Engineer: The target is a STAS/SEC14 domain-containing protein from an Anaerolineae bacterium.

Target sequence: MAIQSDWLVPNTVILTRYSGAPTEEEILNNSDETIALIDSSDAPFVHVIVDSAEVTKSPPLSVTVKTAKASPRHQRAGWILTVGGQNALVQFATSIARQLLQVRTQNFDTIDDAIAYLKTVDETIDWSQIRTELIRS

Starting nanobody, numbered sequentially along the chain: EVQLQESGGGLVQAGGSLRLSCAASGSSLSDYNAGWYRQAPGKQREVVAVIFTDGSAQYVDSVKGRFTISRDNAKNTVYLQMNSLKPEDTAVYYCNVQRAGNPNYYEWGKGTLVTVSS

Folding the sequences together gives this model.
Amino acid sequence: MAIQSDWLVPNTVILTRYSGAPTEEEILNNSDETIALIDSSDAPFVHVIVDSAEVTKSPPLSVTVKTAKASPRHQRAGWILTVGGQNALVQFATSIARQLLQVRTQNFDTIDDAIAYLKTVDETIDWSQIRTELIRS
Amino acid sequence: EVQLQESGGGLVQAGGSLRLSCAASGSSLSDYNAGWYRQAPGKQREVVAVIFTDGSAQYVDSVKGRFTISRDNAKNTVYLQMNSLKPEDTAVYYCNVQRAGNPNYYEWGKGTLVTVSS
């Protein structure tokens, strides 16, 4: 699978890792999986860290726009924090989502920086439950 | 700080062509990814085409084959060549730049109106 999602912190923080050459179908399936994960949580907000460092071929712009429009949104979705500053299309898409779609999103160099940001914006996250084995690559 | 000014908009018949220019001042565009966006009346602004610092370009499906984005870093300018124009292309066209590696730094142009009459 080019895209894998799992709880980095149970109930509150999802880690999604992109790798290889994600397809339109894989992106849409992951959006549905993310909704299902948020549904399984009773937290007031569920945040997502998206790590694209292992992407070797980004989806075309047309696919990126199409999947953003087709993706379901969840009322309890919180921040979407992207990691992997070398993928220009991901940086461009994140900036567009923030500027035009008013999604709470920001880009970071590392997962540790994204975690530090989450600690400043949501003090309810129980970081003692972090699954650090998911960060190792 | 970069400042952007679009030009080249106007009224054109369907099937015609226009070339938009986005001139930058205050900073070099060589470190920026650039794009053209458009906003039709009553609709949200949408991306049309993007060009990256390495010169590669991507387009939304509705303009592929008709529009070409290009950049000239020596002139600090980004272009949009629009061919085979349709009434659906009528919109205000905006230039946007985002600093490569740090998309938190971006700037919008003022917009230039393109009207395509049938």
């Amino acid at each position: 699978m080019a895209i894998q999602s799992d709880w980095l912190v149970p109930n509150t923080v999802i880690l999604t890792r992109y790798s290889g050459a994600p397809t339109e179908e894989e992106i849409l399936n992951n959006s549905d999986e993310t909704i299902a994960l948020i549904d399984s949580s009773d937290a007031p907000f569920v945040h997502v860290i998206v790590d694209s460092a292992e992407v070797t071929k980004s989806p075309p712009l047309s696919v990126t726009v199409k999947t953003a429009k087709a993706s379901p949104r969840h009322q309890r979705a919180g921040w979407i924090l992207t990691v992997g500053g070398q993928n220009a299309l991901v940086q461009f898409a994140t900036s567009i989502a923030r500027q035009l779609l008013q999604v709470r999103t920001q880009n970071f160099d590392t997962i540790d920086d994204a975690i530090a940001y989450l600690k400043t914006v949501d003090e309810t996250i129980d970081w003692s439950q972090i699954r650090t084995e998911l960060i190792r690559s | 700080e970069v400042q952007l000014q679009e030009s080249g908009g106007g009224l054109v018949q369907a099937g015609g062509s226009l070339r938009l220019s986005c001139a930058a001042s205050g900073s070099s565009l060589s470190d920026y990814n650039a794009g053209w966006y458009r906003q039709a009346p009553g609709k949200q602004r949408e991306v049309v085409a993007v060009i990256f610092t390495d010169g590669s370009a991507q387009y939304v499906d509705s303009v592929k084959g008709r529009f070409t984005i290009s950049r000239d870093n020596a002139k600090n300018t980004v272009y949009l060549q629009m061919n085979s124009l349709k009434p659906e292309d009528t919109a205000v066209y905006y230039c946007n730049v985002q600093r490569a590696g740090n998309p938190n730094y971006y700037e919008w142009g003022k917009g230039t109106l393109v009207t395509v009459s049938s």

Analyst: Nothing here is measured: the structures are computed, and each effect is judged by how a predictive model rates the interface.

Engineer: What does N33D/N96G do in the first round?

Analyst: The pair is predicted to be deleterious. In the starting design, Asn33 in CDR1 rests against the target's Phe92, and Asn96 in CDR3 hydrogen-bonds to the target's Gln99. The variant has no reliable pose. A charge beside an aromatic ring or the loss of a bonding side chain could each be responsible.

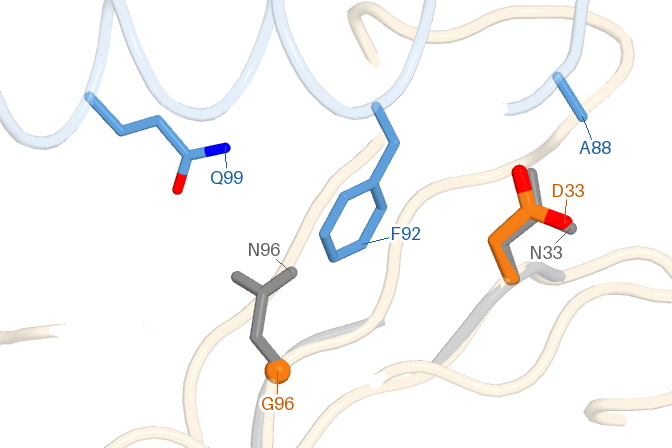
N33D/N96G overlaid on the earlier pose near target Ala88, Phe92 and Gln99, with old side chains gray, new ones orange and target residues blue. Here and below, any dashes link polar atoms that lie close in one sampled model; a bond that most other predictions lack is treated as absent in the text.

Engineer: And Y59R, in CDR2?

Analyst: It is predicted to be deleterious, so the starting design stays. Tyr59 only grazes the target's Leu61 and Ser62, and with arginine the model cannot place the binder confidently. So faint a contact hardly explains that.

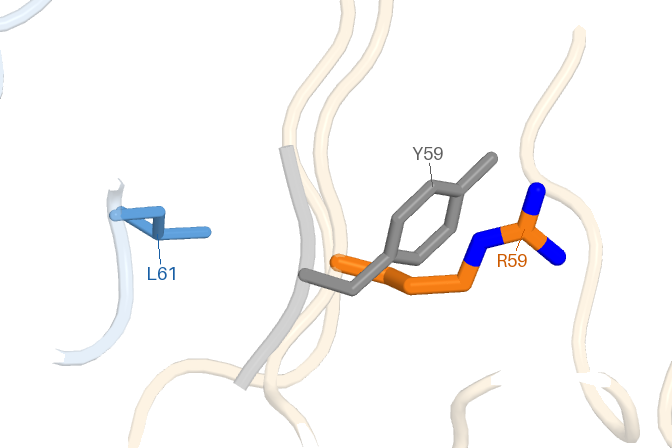
Y59R beside target Leu61.

Engineer: How about G35A/G101D?

Analyst: These mutations are predicted to be beneficial and give us the current lead. Neither new residue touches the target consistently, and CDR3 gives up Gly101's backbone hydrogen bond to the target's Gln91. However, binder Asn33 now bonds to Gln91 and framework Tyr37 to the target's Ser95, while some packing is rearranged. Replacing glycines may steady the binder, though neither can be credited alone.

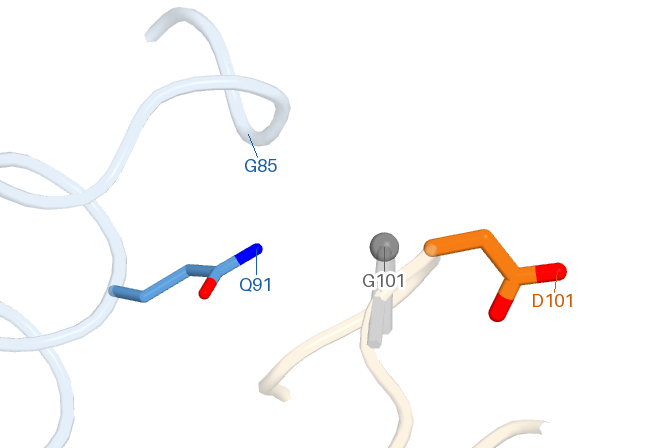
G101D near target Gly85 and Gln91.

Engineer: What about F52Y in CDR2?

Analyst: The prediction is deleterious. Phe52 lies against the target's helical Ala88 and Phe92. Tyrosine keeps Phe92 but trades Ala88 for Leu89, and binder Tyr37 loses its bond to Ser95. The added hydroxyl may sit poorly on this nonpolar patch.

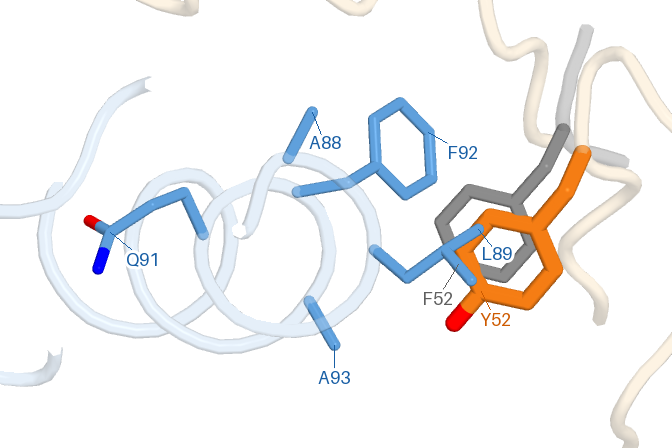
F52Y among target Ala88, Leu89, Gln91, Phe92 and Ala93.

Engineer: What happens with Y106R in CDR3?

Analyst: That is also predicted to be deleterious. Tyr106 leans on the target's Arg98, and arginine puts a second positive charge close to it, so repulsion is a plausible cause. Binder Asn104 also loses contact with the target's Asn107.

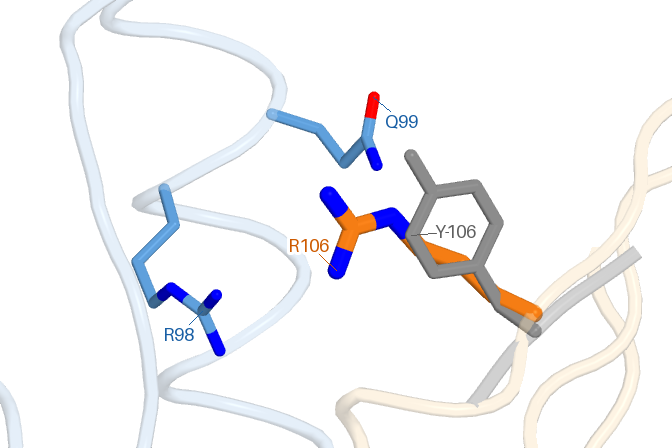
Y106R near target Arg98 and Gln99.

Engineer: And Q98F, in the same loop?

Analyst: A beneficial effect is predicted, and it joins the current lead. The binder's Gln98 makes only glancing contacts, whereas phenylalanine settles against the target's Phe92 and Ser95. Framework Val47 reaches Phe92 too. Better nonpolar packing seems to outweigh the polar links lost, including a salt bridge from binder Glu46 to target Lys69.

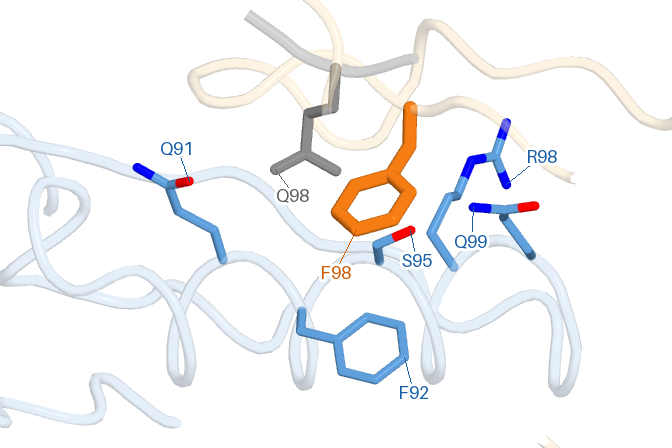
Q98F with target Gln91, Phe92, Ser95, Arg98 and Gln99.

Engineer: What does A100L do in CDR3?

Analyst: It is predicted to be beneficial and is carried forward. Alanine scarcely reaches the target, but leucine covers the target's Ala88, Gln91 and Phe92, and its backbone hydrogen-bonds to Asn107. Binder Asn33 loses its bond to Gln91. In this pose, the larger side chain probably fills spare room against the helix.

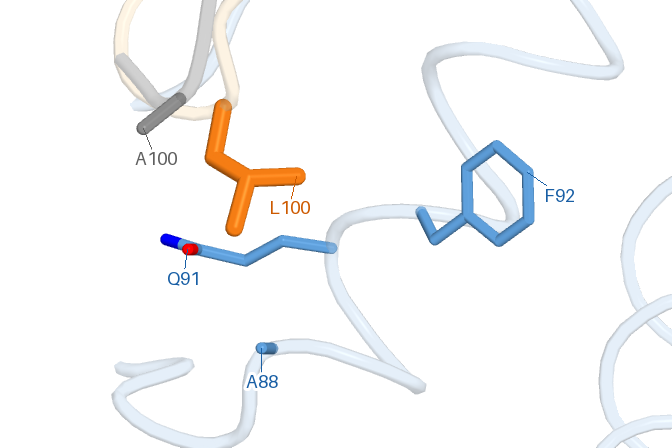
A100L against target Ala88, Gln91 and Phe92.

Engineer: How does A34V/Y59F fare?

Analyst: The prediction is beneficial, so both enter the current lead. Position 34 in CDR1 has no lasting target contact either way, and Phe59 brushes the target's Leu61 just as tyrosine does. Binder Ala35 gains contact with the target's Phe92 while binder Leu100 loses it. The contacts offer no clear explanation.

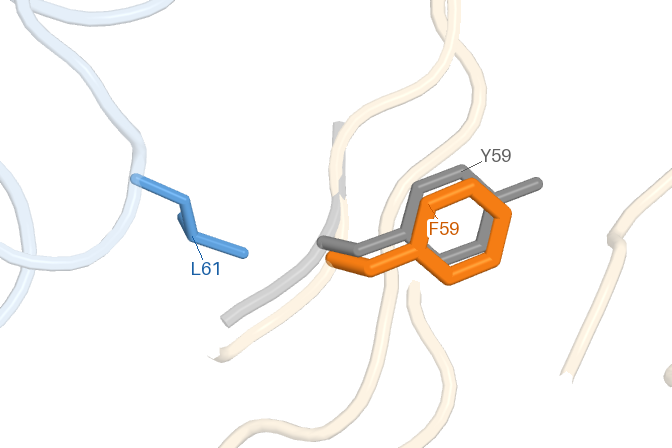
Y59F next to target Leu61.

Engineer: What about Q58E/L100A/D101T?

Analyst: Together they are predicted to be strongly deleterious. Glu58 in CDR2 keeps glutamine's contacts with the target's Leu61 and Leu89, but brings a charge to them. Binder Ala100 loses leucine's packing and its backbone bond to the target's Asn107, and Thr101, like aspartate, hardly touches the target. Binder Pro103 also sheds several contacts, suggesting that CDR3 is less well seated.

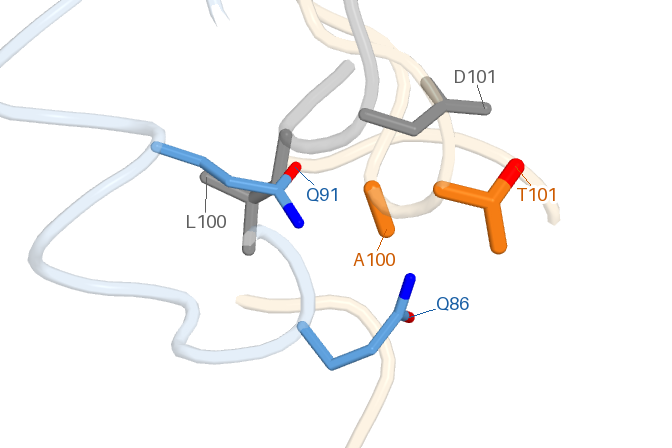
L100A/D101T near target Gln86 and Gln91, with the old binder overlaid on the new pose.

Engineer: And V50T/N96Y/N104D?

Analyst: A strongly deleterious effect is predicted, with no dependable pose. In the current lead, CDR2's Val50 contacts the target's Leu61 and Phe92, binder Asn96 bonds to target Gln99, and binder Asn104 bonds to target Arg98 and the backbone of Thr105. Threonine adds polarity at a greasy spot, tyrosine adds bulk, and aspartate lacks asparagine's hydrogen-bond donor. Any of these could matter.

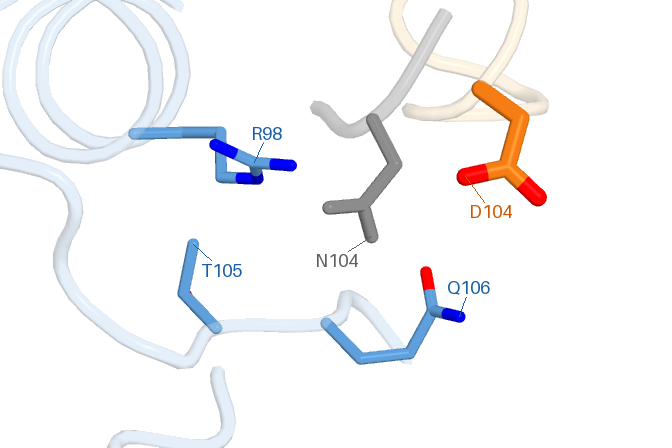
N104D overlaid on the earlier pose near target Arg98, Thr105 and Gln106.

Engineer: What does Y106T do?

Analyst: It is predicted to be strongly deleterious. Tyr106 spans the target's Arg98 and Gln99, while threonine reaches only Gln99. Binder Asn96 loses its bond to Gln99, and binder Phe52 and Val60 come away from the target's Phe92 and Leu61, respectively. The Glu46 salt bridge returns, but this version of the binder apparently needs the ring's support.

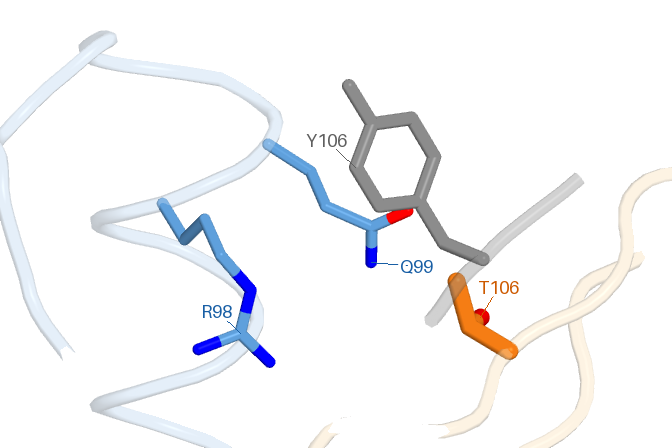
Y106T beside target Arg98 and Gln99.

Engineer: How about F52P/Q58E, both in CDR2?

Analyst: This pair comes out as strongly deleterious in the prediction. Phe52 covers the target's Ala88, Leu89 and Phe92, whereas proline here merely skims Gln91. Glu58 bonds to the backbone of the target's Leu61 and swaps Leu89 for Phe92. Binder Leu100 also loses its hold on target Ala88 and Asn107. Lost packing may contribute, but the two mutations cannot be separated.

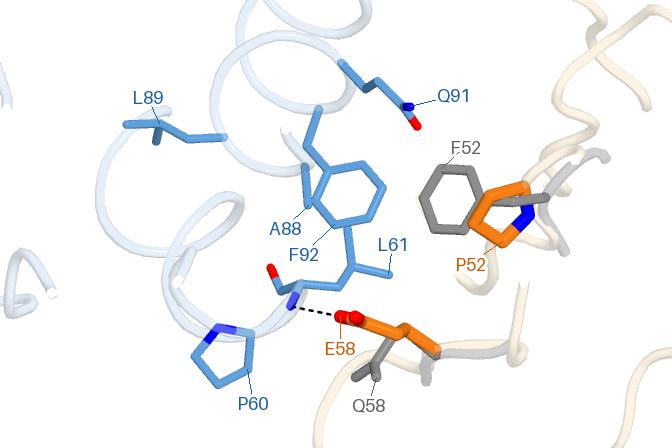
F52P/Q58E with target Pro60, Leu61, Ala88, Leu89, Gln91 and Phe92.

Engineer: And D101T/Y105R in CDR3?

Analyst: They are predicted to be strongly deleterious, and no trustworthy pose emerges. Binder Asp101 only brushes the target's Gln106 and Asn107, and binder Tyr105 has no stable contact, so lost contacts explain little. The loop's shape may change, or its more positive charge may be unwelcome near the target's Arg98.

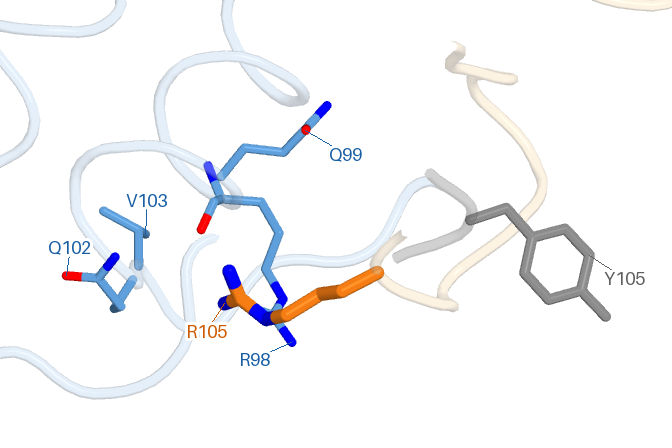
Y105R overlaid on the earlier pose near target Arg98, Gln99, Gln102 and Val103.

Engineer: What comes of F52P/L100A/D101T?

Analyst: The prediction is again strongly deleterious. Pro52 keeps the target's Ala88 and Phe92 but loses Leu89. Binder Ala100 trades leucine's contacts for a backbone bond to the target's Gln91, and Thr101 makes no consistent contact. Every combination containing D101T fares much worse, which casts suspicion on it without isolating it.

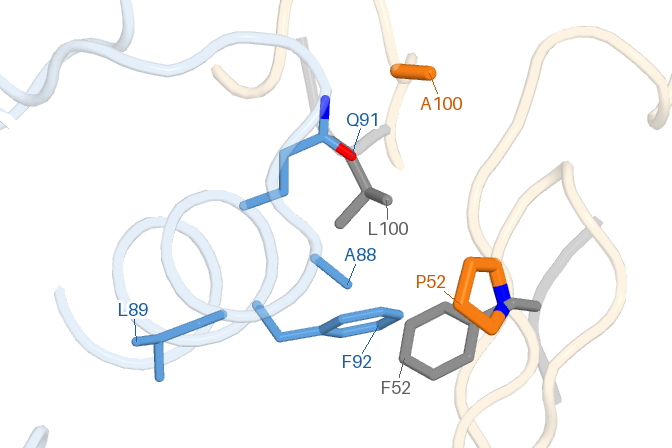
F52P/L100A near target Ala88, Leu89, Gln91 and Phe92.

Engineer: What about L100A alone?

Analyst: It is predicted to be deleterious, so the current lead keeps leucine. Alanine only grazes the target's Gly85, Gln91 and Asn107. Framework Tyr37 and Arg45 also leave the target's own Leu100, and framework Val47 leaves its Ile96. This agrees with the earlier A100L gain, and the milder loss suggests that the accompanying mutations add harm in the two triples containing L100A.

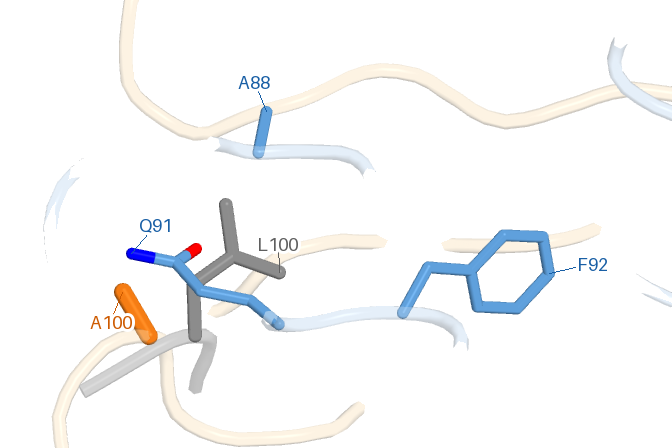
L100A near target Ala88, Gln91 and Phe92.

Engineer: And F52P/L100A/Y106T?

Analyst: This combination is predicted to be beneficial and becomes the current lead. The pose shifts. Pro52 sits on the target's Ala88 and Phe92, giving up Leu89. Binder Ala100 meets the target's Gln86, and its backbone bonds to Gln91 instead of Asn107. Thr106 leaves the target's Arg98 but both contacts and hydrogen-bonds to Gln99. Binder Phe98 and Pro103 gain packing against Gln91.

L100A and Y106T are each deleterious alone, and F52P/L100A fares badly with D101T. The smaller side chains may together allow a different seating, so the benefit belongs to the set.

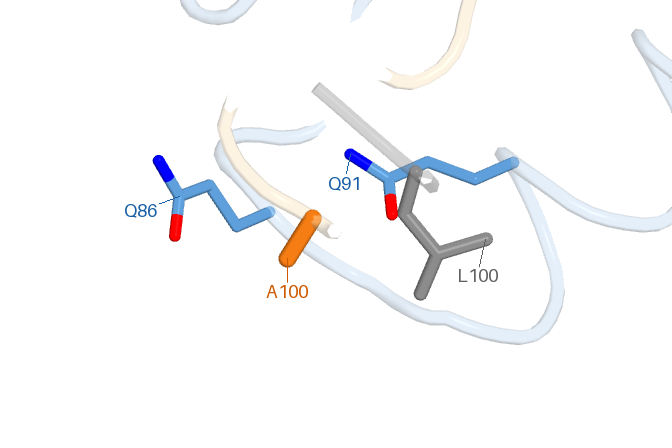
L100A near target Gln86 and Gln91, with the old binder overlaid on the new pose.

Engineer: Which design is best overall?

Analyst: That one, which is predicted to be far better than the start and has a confidently modelled interface. It carries A34V/G35A/F52P/Y59F/Q98F/G101D/Y106T, with position 100 back to alanine.

Final sequence: EVQLQESGGGLVQAGGSLRLSCAASGSSLSDYNVAWYRQAPGKQREVVAVIPTDGSAQFVDSVKGRFTISRDNAKNTVYLQMNSLKPEDTAVYYCNVFRADNPNYTEWGKGTLVTVSS

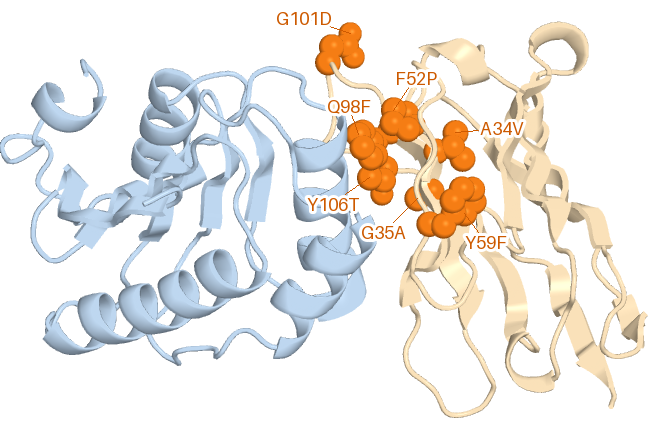
The whole final complex, with the target pale blue, the binder pale orange and side chains that differ from the start as orange spheres.

Engineer: What does this target want from a binder?

Analyst: The predictions favor mostly nonpolar cover for the target's Phe92, supplied by binder Ala35, Val50, Pro52 and Phe98, along with Asn33. The aromatic ring at 98 is a gain that can be credited individually. Binder Val50, Gln58 and Val60 cover the target's Leu61, while framework Tyr37, Arg45 and Val47 meet its Ile96 and Leu100.

Polar partners are favored alongside this patch. Binder Asn96, Thr106 and Trp108 hydrogen-bond to the target's Gln99, the backbone of Ala100 bonds to Gln91, and Asn104 bonds to the strand at Gln106 and Asn107.

Binder positions 52, 100 and 106 are best chosen together: phenylalanine, leucine and tyrosine suit one pose, while proline, alanine and threonine do better in the shifted one. The predictions disfavor shrinking 100 or 106 alone, tyrosine at 52, arginine at 59, and arginine at 106 beside the target's Arg98. Replacing Asn96, Gln58 or Asp101 also looks risky, though that evidence comes only from combined mutations.